The target was a TetR family transcriptional regulator from Pseudomonas.

Target sequence: MAFDRTQQLEQALLAVIAAATKMGVSSDALCAEAVGGLMADRNWQWSLSEHKHGAADEIEEALTKYLLAGVAKSPPTYRESPLL

Starting antibody Fv, with heavy (H:) and light (L:) chains each numbered sequentially and target residues left unprefixed: VH: DVQLQESGPSLVKPSQTLSLTCSVTGDSVSRNYWSWIRKFPGNRLEYMGFVDYDGDAGYNPSLKSRISITRDTSKNQYYLDLNSVTTEDTATYYCANASLSYWGQGTLVTVSA VL: DIVLTQSPATLSVTPGNSVSLSCRASQSISFSLHWYQQKSHESPRLLIKYASIRSSGIPSRFSGSGSGTDFTLSINSVETEDFGMYFCQQHGDSLFTFGGGTKLEIK

A model of the two together, with the target as the first chain:
Amino acid sequence: MAFDRTQQLEQALLAVIAAATKMGVSSDALCAEAVGGLMADRNWQWSLSEHKHGAADEIEEALTKYLLAGVAKSPPTYRESPLL
Amino acid sequence: DVQLQESGPSLVKPSQTLSLTCSVTGDSVSRNYWSWIRKFPGNRLEYMGFVDYDGDAGYNPSLKSRISITRDTSKNQYYLDLNSVTTEDTATYYCANASLSYWGQGTLVTVSA
Amino acid sequence: DIVLTQSPATLSVTPGNSVSLSCRASQSISFSLHWYQQKSHESPRLLIKYASIRSSGIPSRFSGSGSGTDFTLSINSVETEDFGMYFCQQHGDSLFTFGGGTKLEIK
């Protein structure tokens, strides 16, 4: 399904962000450099100018999810299992 | 494109629970993070919290004792419940995606006796 | 919490003139600052991401600059459709915070 590939690409992007931070690269600096490279229409032979805004949006969405995943979370008050 | 629409009562009495629904089209509620934000009279914006891929929620510490964000994947909706409201909870409430790039139209909720 | 302080609170401008709006963070947030526009009775609209990168469909008269703690939104040759509220928002900490806003109004 198209869902599965989209989810797989997002998970791959999140994993790259997480790995970069483990290597000492700030996630916001990493993503800002990536978005800046896309917008500069630049030195990357594989980049496609018609997709730069969409790709930048995906990077921002992934960075946001990465940051929010670090927030302390609570399950719903009555979350035991789906209400069947 | 993703579209979000808030719904719920426009008037809630003090001490009651404010309950809102966000209906999502163009994306699956189960496959993303989803947020609630509110805007007070006087234009102050407050991020309230989010629900994640698993249905777990993270909350603004100022609201943590009173807030619940939940979802129903079969209806493609997610919800805000804010308990024990006061007139200070009068605001326009927005649902949004994780990066706050898609916002609903907003719904004004007035808390008054 | 990271506090974002916007100034001025109100900025009056004649259409055709240029303006700059300030946002200051209480601690360094690198480039992790977004700018939003909100007109009366509308939802916030993302203008600028990562301090300086225009979102899709945003006119080139909008530009952003700064990093760390001091950020600026510039509007070159203000048009009548530009009047409204402008908010900065940070995502360099665990949960987002917003500035108090700058109202851009006709002089």
């Amino acid at each position: 399904m198209a869902f599965d590939r989209t989810q797989q690409l997002e998970q791959a992007l999140l994993a790259v962000i997480a790995a970069a931070t483990k290597m000492g690269v700030s996630s916001d600096a990493l993503c800002a450099e990536a978005v800046g490279g896309l917008m500069a229409d630049r030195n990357w032979q594989w980049s496609l100018s018609e997709h730069k805004h969409g790709a930048a949006d995906e990077i921002e969405e992934a960075l946001t999810k990465y940051l929010l995943a670090g927030v302390a979370k609570s399950p719903p008050t009555y979350r035991e299992s789906p209400l069947l | 494109d993703v579209q979000l629409q808030e719904s719920g009562p426009s008037l809630v009495k003090p001490s009651q629970t404010l309950s809102l629904t966000c209906s999502v089209t163009g994306d699956s509620v189960s496959r993303n993070y989803w947020s609630w934000i509110r805007k007070f009279p006087g234009n102050r914006l407050e991020y309230m919290g989010f629900v994640d891929y698993d249905g777990d929620a993270g909350y603004n510490p100022s609201l943590k004792s009173r807030i619940s964000i939940t979802r129903d994947t079969s209806k493609n909706q997610y919800y805000l419940d804010l308990n024990s409201v006061t007139t200070e909870d009068t605001a326009t409430y927005y649902c949004a995606n994780a990066s706050l790039s898609y916002w609903g139209q907003g719904t004004l909720v007035t808390v008054s006796a | 919490d990271i506090v974002l302080t916007q100034s001025p609170a109100t900025l009056s401008v004649t259409p055709g003139n240029s303006v700059s709006l300030s946002c200051r963070a209480s601690q360094s947030i690198s480039f992790s600052l977004h700018w939003y526009q909100q007109k009366s009775h509308e939802s916030p609209r993302l203008l600028i991401k990562y301090a300086s990168i225009r979102s899709s469909g945003i006119p080139s008269r909008f530009s952003g600059s700064g990093s760390g703690t001091d950020f600026t939104l510039s509007i070159n040759s203000v048009e009548t459709e530009d009047f409204g509220m402008y908010f900065c928002q940070q995502h360099g900490d665990s949960l987002f915070t917003f500035g108090g806003g700058t109202k851009l109004e006709i002089k």

All structures and binding effects were computational predictions, and nothing was measured experimentally.

Following H:R31S+H:Y53D+H:S99N+L:H91L, the complex was predicted to be about as stable as that of the starting design, which remained the parent. In CDR-H3, H:N99 lay against E60 and T64 but lacked the serine's hydrogen bonds to E61. H:D53 gave up the tyrosine's hydrogen bonds to E10 and K65 and placed a like charge near E10. H:S31 traded contact with F3 and Q7 for a backbone hydrogen bond to K65, and L:L91 settled against L67. Gains and losses may have cancelled.

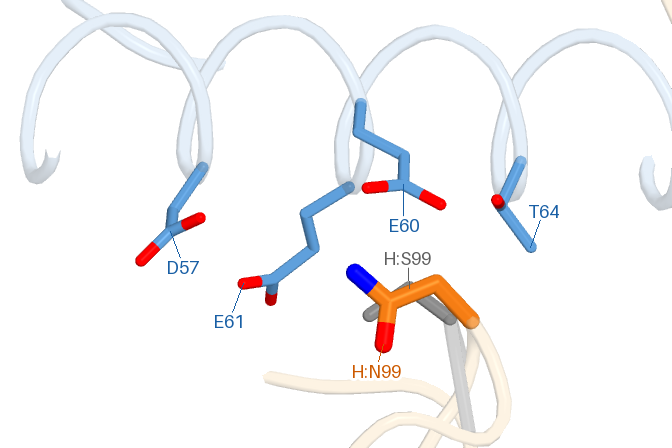
H:S99N with target D57, E60, E61 and T64; in the close-ups, old side chains are gray, new ones orange and target residues blue. The close-ups each come from a single predicted structure, whose polar contacts are dashed; some don't hold up in repeat predictions, and the text doesn't count them.

Next, L:Y50F was examined. It enhanced predicted binding, and the mutant became the parent. This CDR-L2 ring kept its contacts with the helical residues C31, A32, V35, E60 and L63, losing only the hydrogen bond to E60. Nearby, L:S30 gained a hydrogen bond to D28 and L:F31 met A32. The largely nonpolar patch probably suited a ring with no hydroxyl to desolvate.

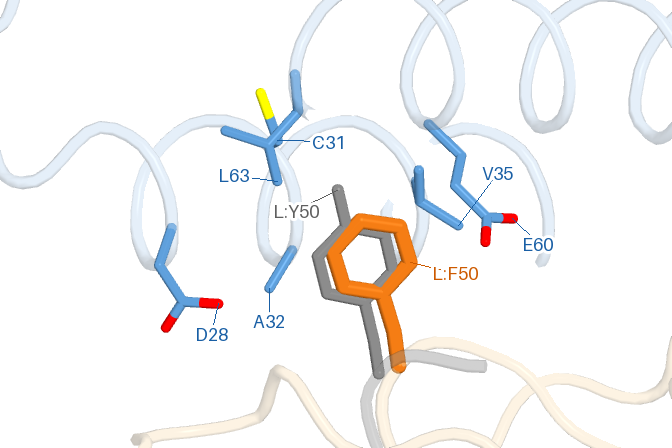
L:Y50F with target D28, C31, A32, V35, E60 and L63.

Against the parent, H:Y33D+H:Y53D+H:S99R+L:S94G likely won on predicted binding, and all four mutations were carried forward. Whereas H:S99 had hydrogen-bonded to E61, the long, cationic H:R99 formed salt bridges with D57, E60 and E61, an acidic cluster along one helix. H:D33 and H:D53 replaced tyrosine contacts at K65 with salt bridges, while L:G94, like the serine, hardly engaged the target. Charge complementarity plausibly explained the gain, although no mutation was isolated.

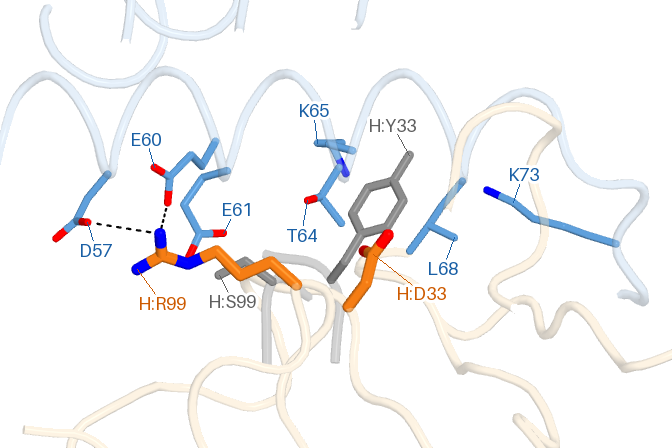
H:S99R and H:Y33D with target D57, E60, E61, T64, K65, L68 and K73.

Following H:A57D, the modelled complex was less stable, and the parent was kept. In CDR-H2, H:A57 had made a backbone-to-backbone hydrogen bond with S74 in the target's C-terminal loop. The aspartate lost this bond and only grazed A72 and K73, while H:F50 and H:D52 lost their hold on K73. A larger, charged side chain apparently disturbed the close approach that backbone pairing requires.

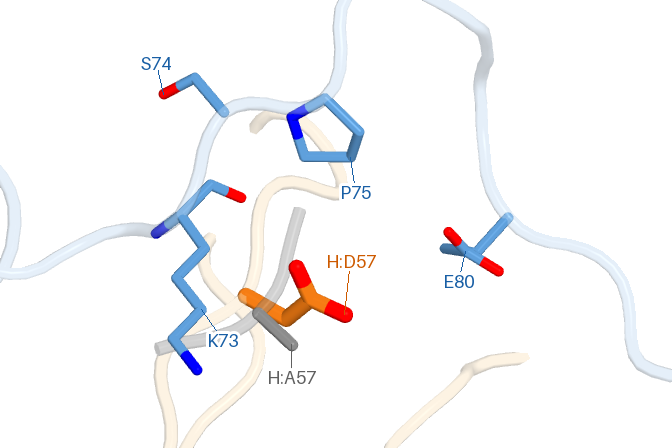
H:A57D with target K73, S74, P75 and E80.

The next mutant carried L:F31M in CDR-L1. Predicted binding was essentially unaffected, and the parent was retained. The flexible methionine rested against A32, which the phenylalanine had only brushed, but this small nonpolar contact seemed to add little.

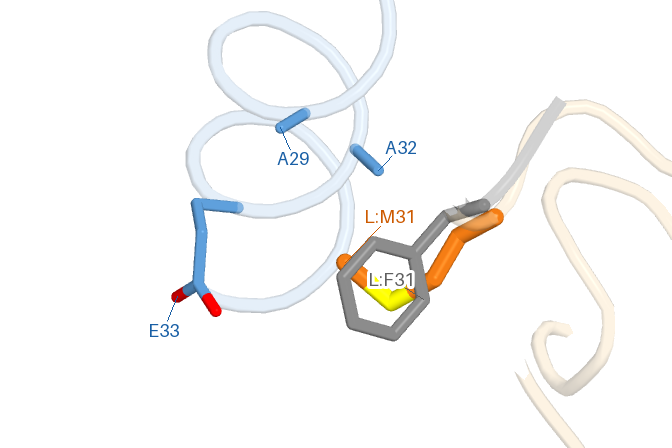
L:F31M with target A29, A32 and E33.

Against the parent, H:D56G likely tied on predicted binding and was not adopted. The CDR-H2 aspartate had lain against K73 and S74 without forming a salt bridge, whereas glycine only skimmed S74, P75 and P76. The side chain therefore appeared dispensable.

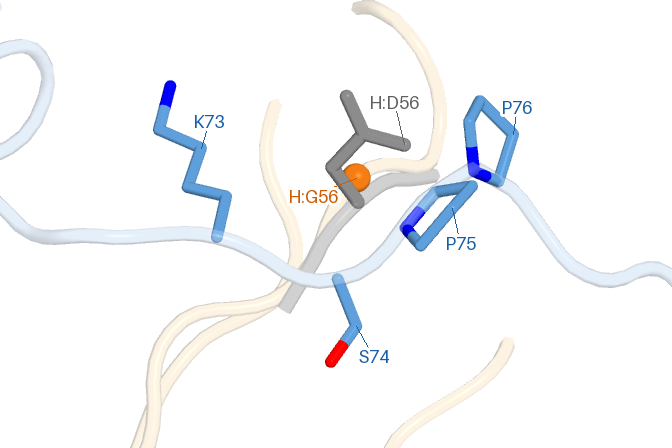
H:D56G with target K73, S74, P75 and P76.

Following H:D33S, the complex was computed to be about equally stable, so the aspartate stayed. Serine at this CDR-H1 position lost the salt bridge to K65 and made only slight contact with L68, while L:F31 gained contact with A32. The bridge was apparently not essential, perhaps because H:D53 also paired with K65.

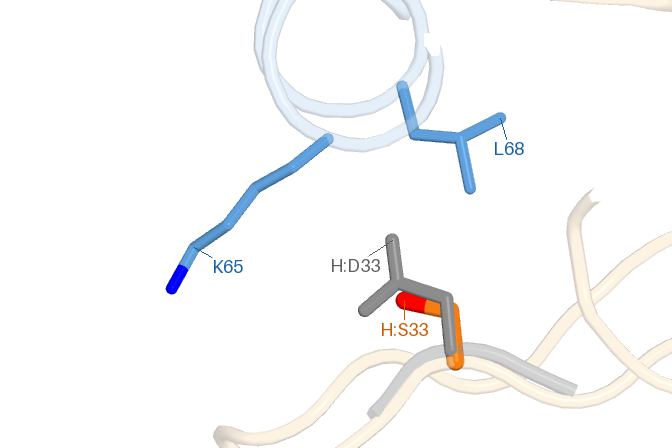
H:D33S with target K65 and L68.

The combination H:A57D+H:S101R+L:L95N was then examined. It greatly diminished predicted binding and was discarded. H:D57 again lost the backbone bond to S74, and H:F50, H:D52 and H:D56 all let go of K73. In CDR-L3, polar L:N95 lost the leucine's hydrophobic contact with V71. A salt bridge from H:R101 to D57, where serine had made no lasting contact, did not compensate. The drop exceeded that for H:A57D alone, suggesting a further cost from one or both added mutations.

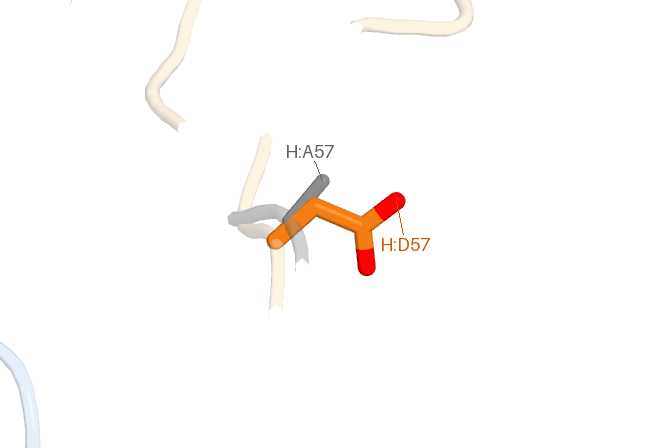
H:A57D, with the old binder laid onto the new pose and no target residue close enough to be drawn.

Against the parent, L:S32G likely won on predicted binding and was carried forward. The CDR-L1 serine had touched and hydrogen-bonded to D28, which glycine scarcely reached. However, L:F31 gained contact with A32 and L:F50 with C31, although L:I53 lost M39. Removing the side chain may have let the neighboring rings sit closer to the helix, outweighing the lost hydrogen bond.

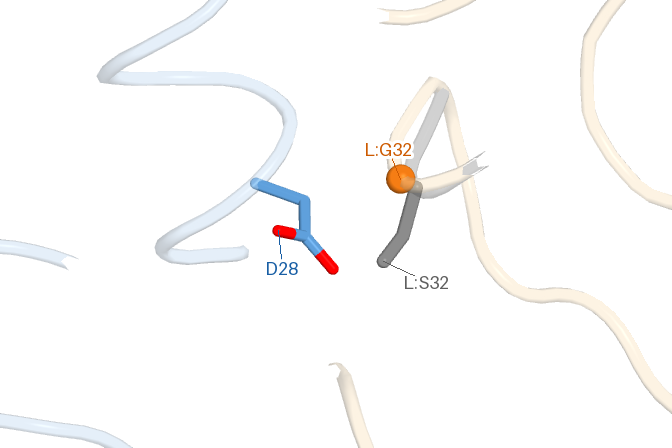
L:S32G with target D28.

Following H:R31S alone, the predicted stability of the complex was about the same, and the parent stood. The CDR-H1 arginine had only marginal contact with F3, and serine made no persistent contact, so there was probably little to lose.

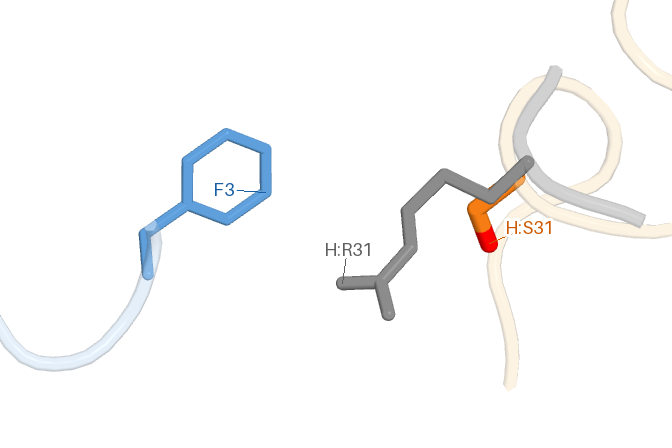
H:R31S with target F3.

When H:D56N was examined, predicted binding was essentially unchanged, and the mutant was not taken forward. Asparagine still lay against K73, though no longer against S74. As with glycine, the result suggested that a negative charge was unnecessary here despite the nearby lysine.

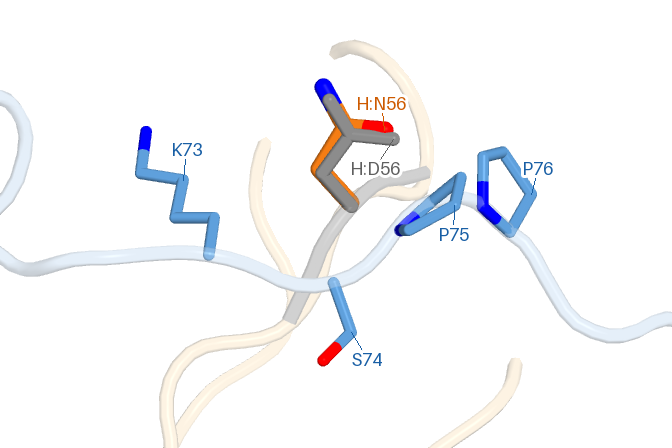
H:D56N with target K73, S74, P75 and P76.

Against the parent, L:K49H likely lost on predicted binding and was rejected. This framework lysine, just before CDR-L2, had formed a salt bridge with E60. Histidine stayed in contact with E60 but offered a hydrogen bond instead. Being shorter and mostly neutral, it was probably a poorer partner for the acidic cluster.

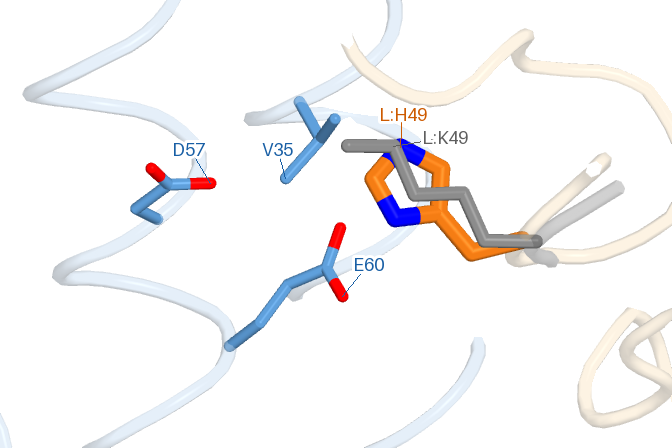
L:K49H with target V35, D57 and E60.

Following H:F50I+H:R99N+L:G32D+L:F50Y, the complex was predicted to be far less stable, and the parent was kept. The mutant could not be placed reliably on the target, so only the old contacts offered clues. H:F50 had lain against L68, V71 and K73, and H:R99 had bridged the acidic cluster. L:G32D introduced a carboxylate at a position near D28, and L:F50Y restored the previously disfavored hydroxyl. Any of these could have contributed.

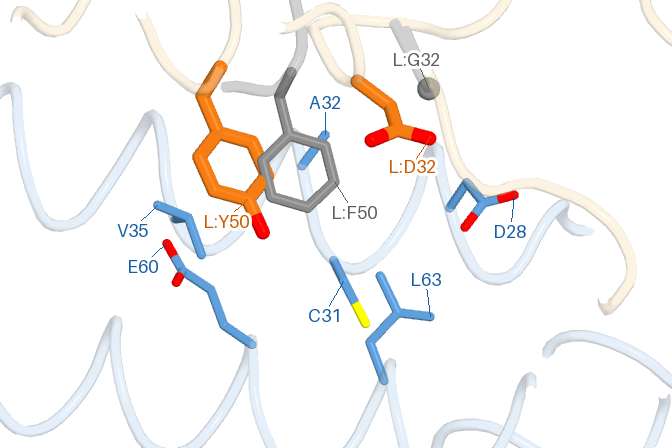
L:F50Y and L:G32D with target D28, C31, A32, V35, E60 and L63.

The next mutant combined H:R31S+H:D54E+L:F50Y+L:L95N. Predicted binding was diminished, and the parent was unchanged. L:Y50 kept A32, E60 and L63 but lost the phenylalanine's contacts with C31 and V35, and L:N95 again lost V71. H:S31 had been neutral alone, and H:E54 merely grazed P76 from a position previously out of contact. The added polarity in the light chain was thus the likelier cause, though its two mutations were not separated.

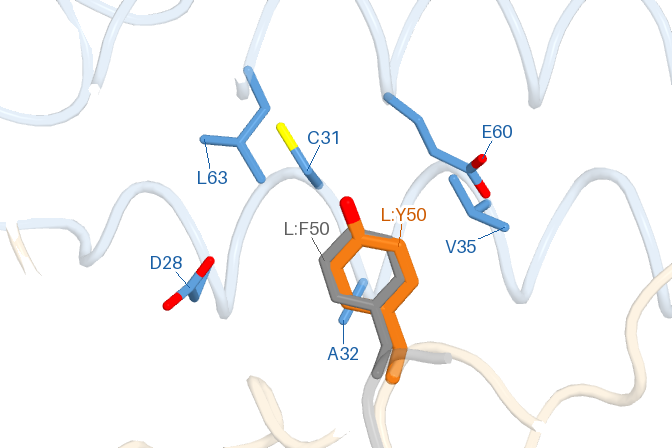
L:F50Y with target D28, C31, A32, V35, E60 and L63.

Against the parent, H:R99K likely tied on predicted binding, and arginine was retained. Lysine reproduced the salt bridges to D57, E60 and E61 and the contact with T64. This suggested that the site needed a positive charge on a long side chain, with no special requirement for a guanidinium group.

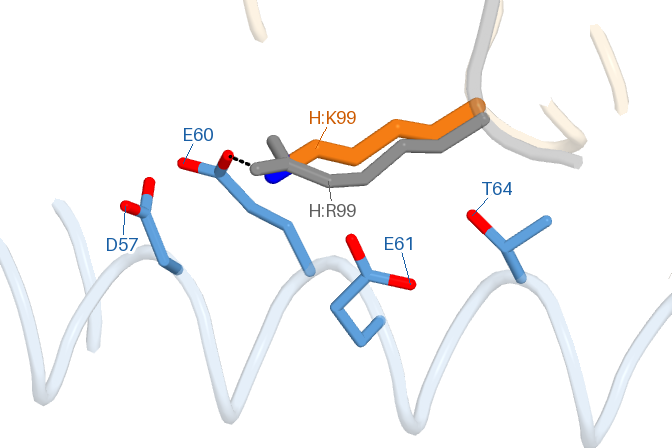
H:R99K with target D57, E60, E61 and T64.

Following H:R31M, the modelled complex was about as stable as before, and the mutation was not kept. Methionine made fuller contact with F3 than arginine had, while H:D33 lost contact with L68. With arginine, serine and methionine all faring alike, this position appeared peripheral.

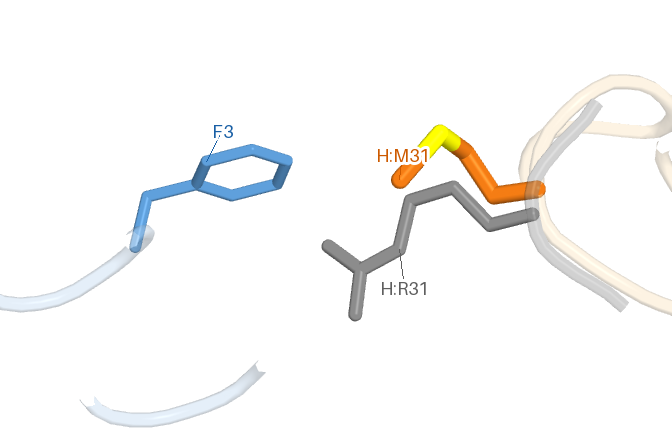
H:R31M with target F3.

The combination H:D56N+L:G92S+L:D93T was then examined. It enhanced predicted binding, and the mutant became the parent. In CDR-L3, L:S92 hydrogen-bonded to D28, which glycine had hardly reached, and L:T93 lightly touched L67, replacing an aspartate with no stable contact. Neighboring L:H91 gained packing and a hydrogen bond with T64. H:N56 kept its contact with K73 but had been neutral alone, so the gain probably came from one or both light-chain mutations.

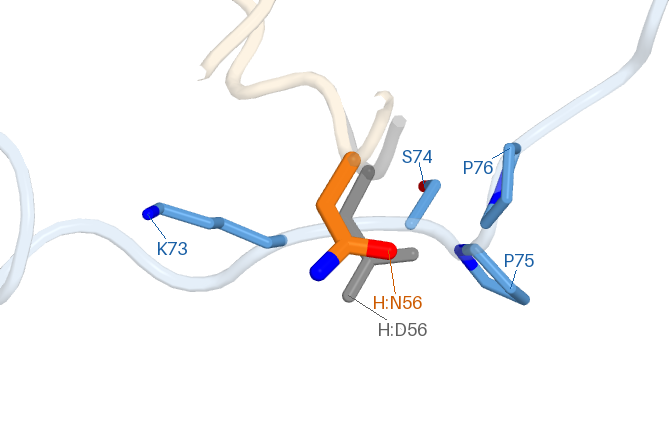
H:D56N with target K73, S74, P75 and P76.

Against the parent, H:F50M+H:R99N+L:H91L+L:G94W likely lost on predicted binding by a wide margin and was discarded. H:N99 touched only T64, forfeiting the salt bridges to the acidic cluster. L:L91 lost the histidine's hydrogen bond to T64 and most of its packing, and H:M50 kept L68 and K73 but lost V71. Unlike glycine, L:W94 covered L67, L68 and V71, yet L:S92, L:L95 and L:F96 lost contacts with D28, V71 and T64, respectively. Lost charge pairing and crowding in CDR-L3 were both plausible causes.

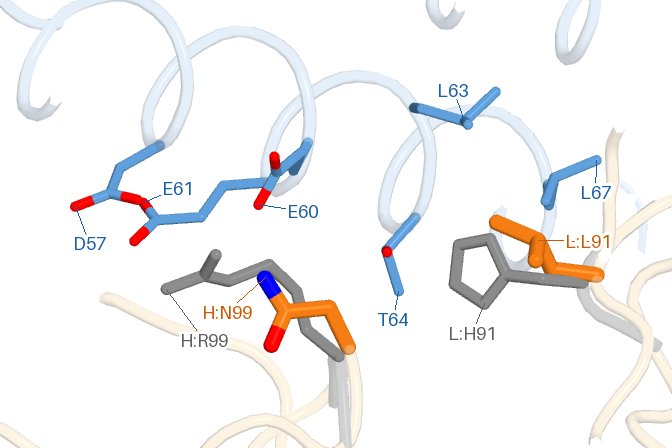
H:R99N and L:H91L with target D57, E60, E61, L63, T64 and L67.

The best design overall carried H:Y33D+H:Y53D+H:D56N+H:S99R+L:S32G+L:Y50F+L:G92S+L:D93T+L:S94G. It was predicted to bind far better than the starting design, with moderate confidence in the modelled interface.

Final sequence: VH: DVQLQESGPSLVKPSQTLSLTCSVTGDSVSRNDWSWIRKFPGNRLEYMGFVDDDGNAGYNPSLKSRISITRDTSKNQYYLDLNSVTTEDTATYYCANARLSYWGQGTLVTVSA VL: DIVLTQSPATLSVTPGNSVSLSCRASQSISFGLHWYQQKSHESPRLLIKFASIRSSGIPSRFSGSGSGTDFTLSINSVETEDFGMYFCQQHSTGLFTFGGGTKLEIK

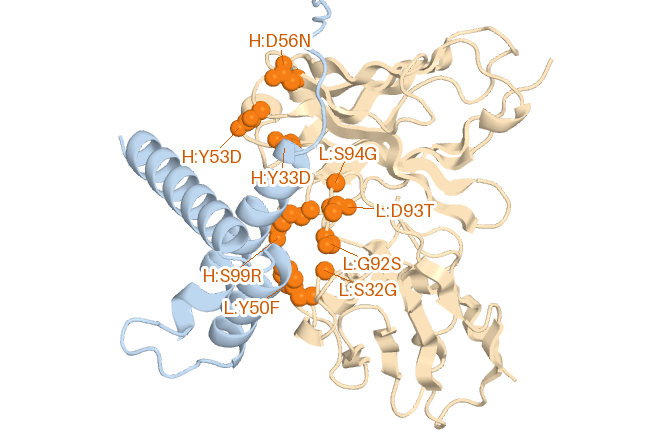
The whole final complex, with the target pale blue, the binder pale orange and side chains that differ from the start shown as orange spheres.

Taken together, the predictions favored positive charge facing D57, E60 and E61, supplied by arginine or lysine at H:99 and lysine at L:49. Beside this cluster, the patch formed by C31, A32, V35 and L63 was best served by phenylalanine at L:50, with glycine at L:32 apparently leaving room for a close fit. Hydrogen bonds from L:S92 to D28 and from L:H91 to T64 accompanied the last gain.

Toward the target's C-terminal loop, the favored designs kept hydrophobic H:F50 and L:L95 against V71, H:D52 paired with K73, and a small alanine at H:57 bonded through its backbone to S74. Aspartates at H:33 and H:53 complemented K65, although the first was replaceable and the second remained near the like charge of E10. Framework contacts from H:T70 to T77 and from H:Y79 and H:D81 to R79 appeared in the final model but were not tested. H:31, H:56 and L:31 tolerated the substitutions tried.

The predictions argued most directly against aspartate at H:57, histidine at L:49, tyrosine at L:50 and serine at L:32. On the weaker evidence of combined mutations, they also disfavored losing the charge at H:99, replacing H:F50, and introducing asparagine at L:95, aspartate at L:32 or tryptophan at L:94.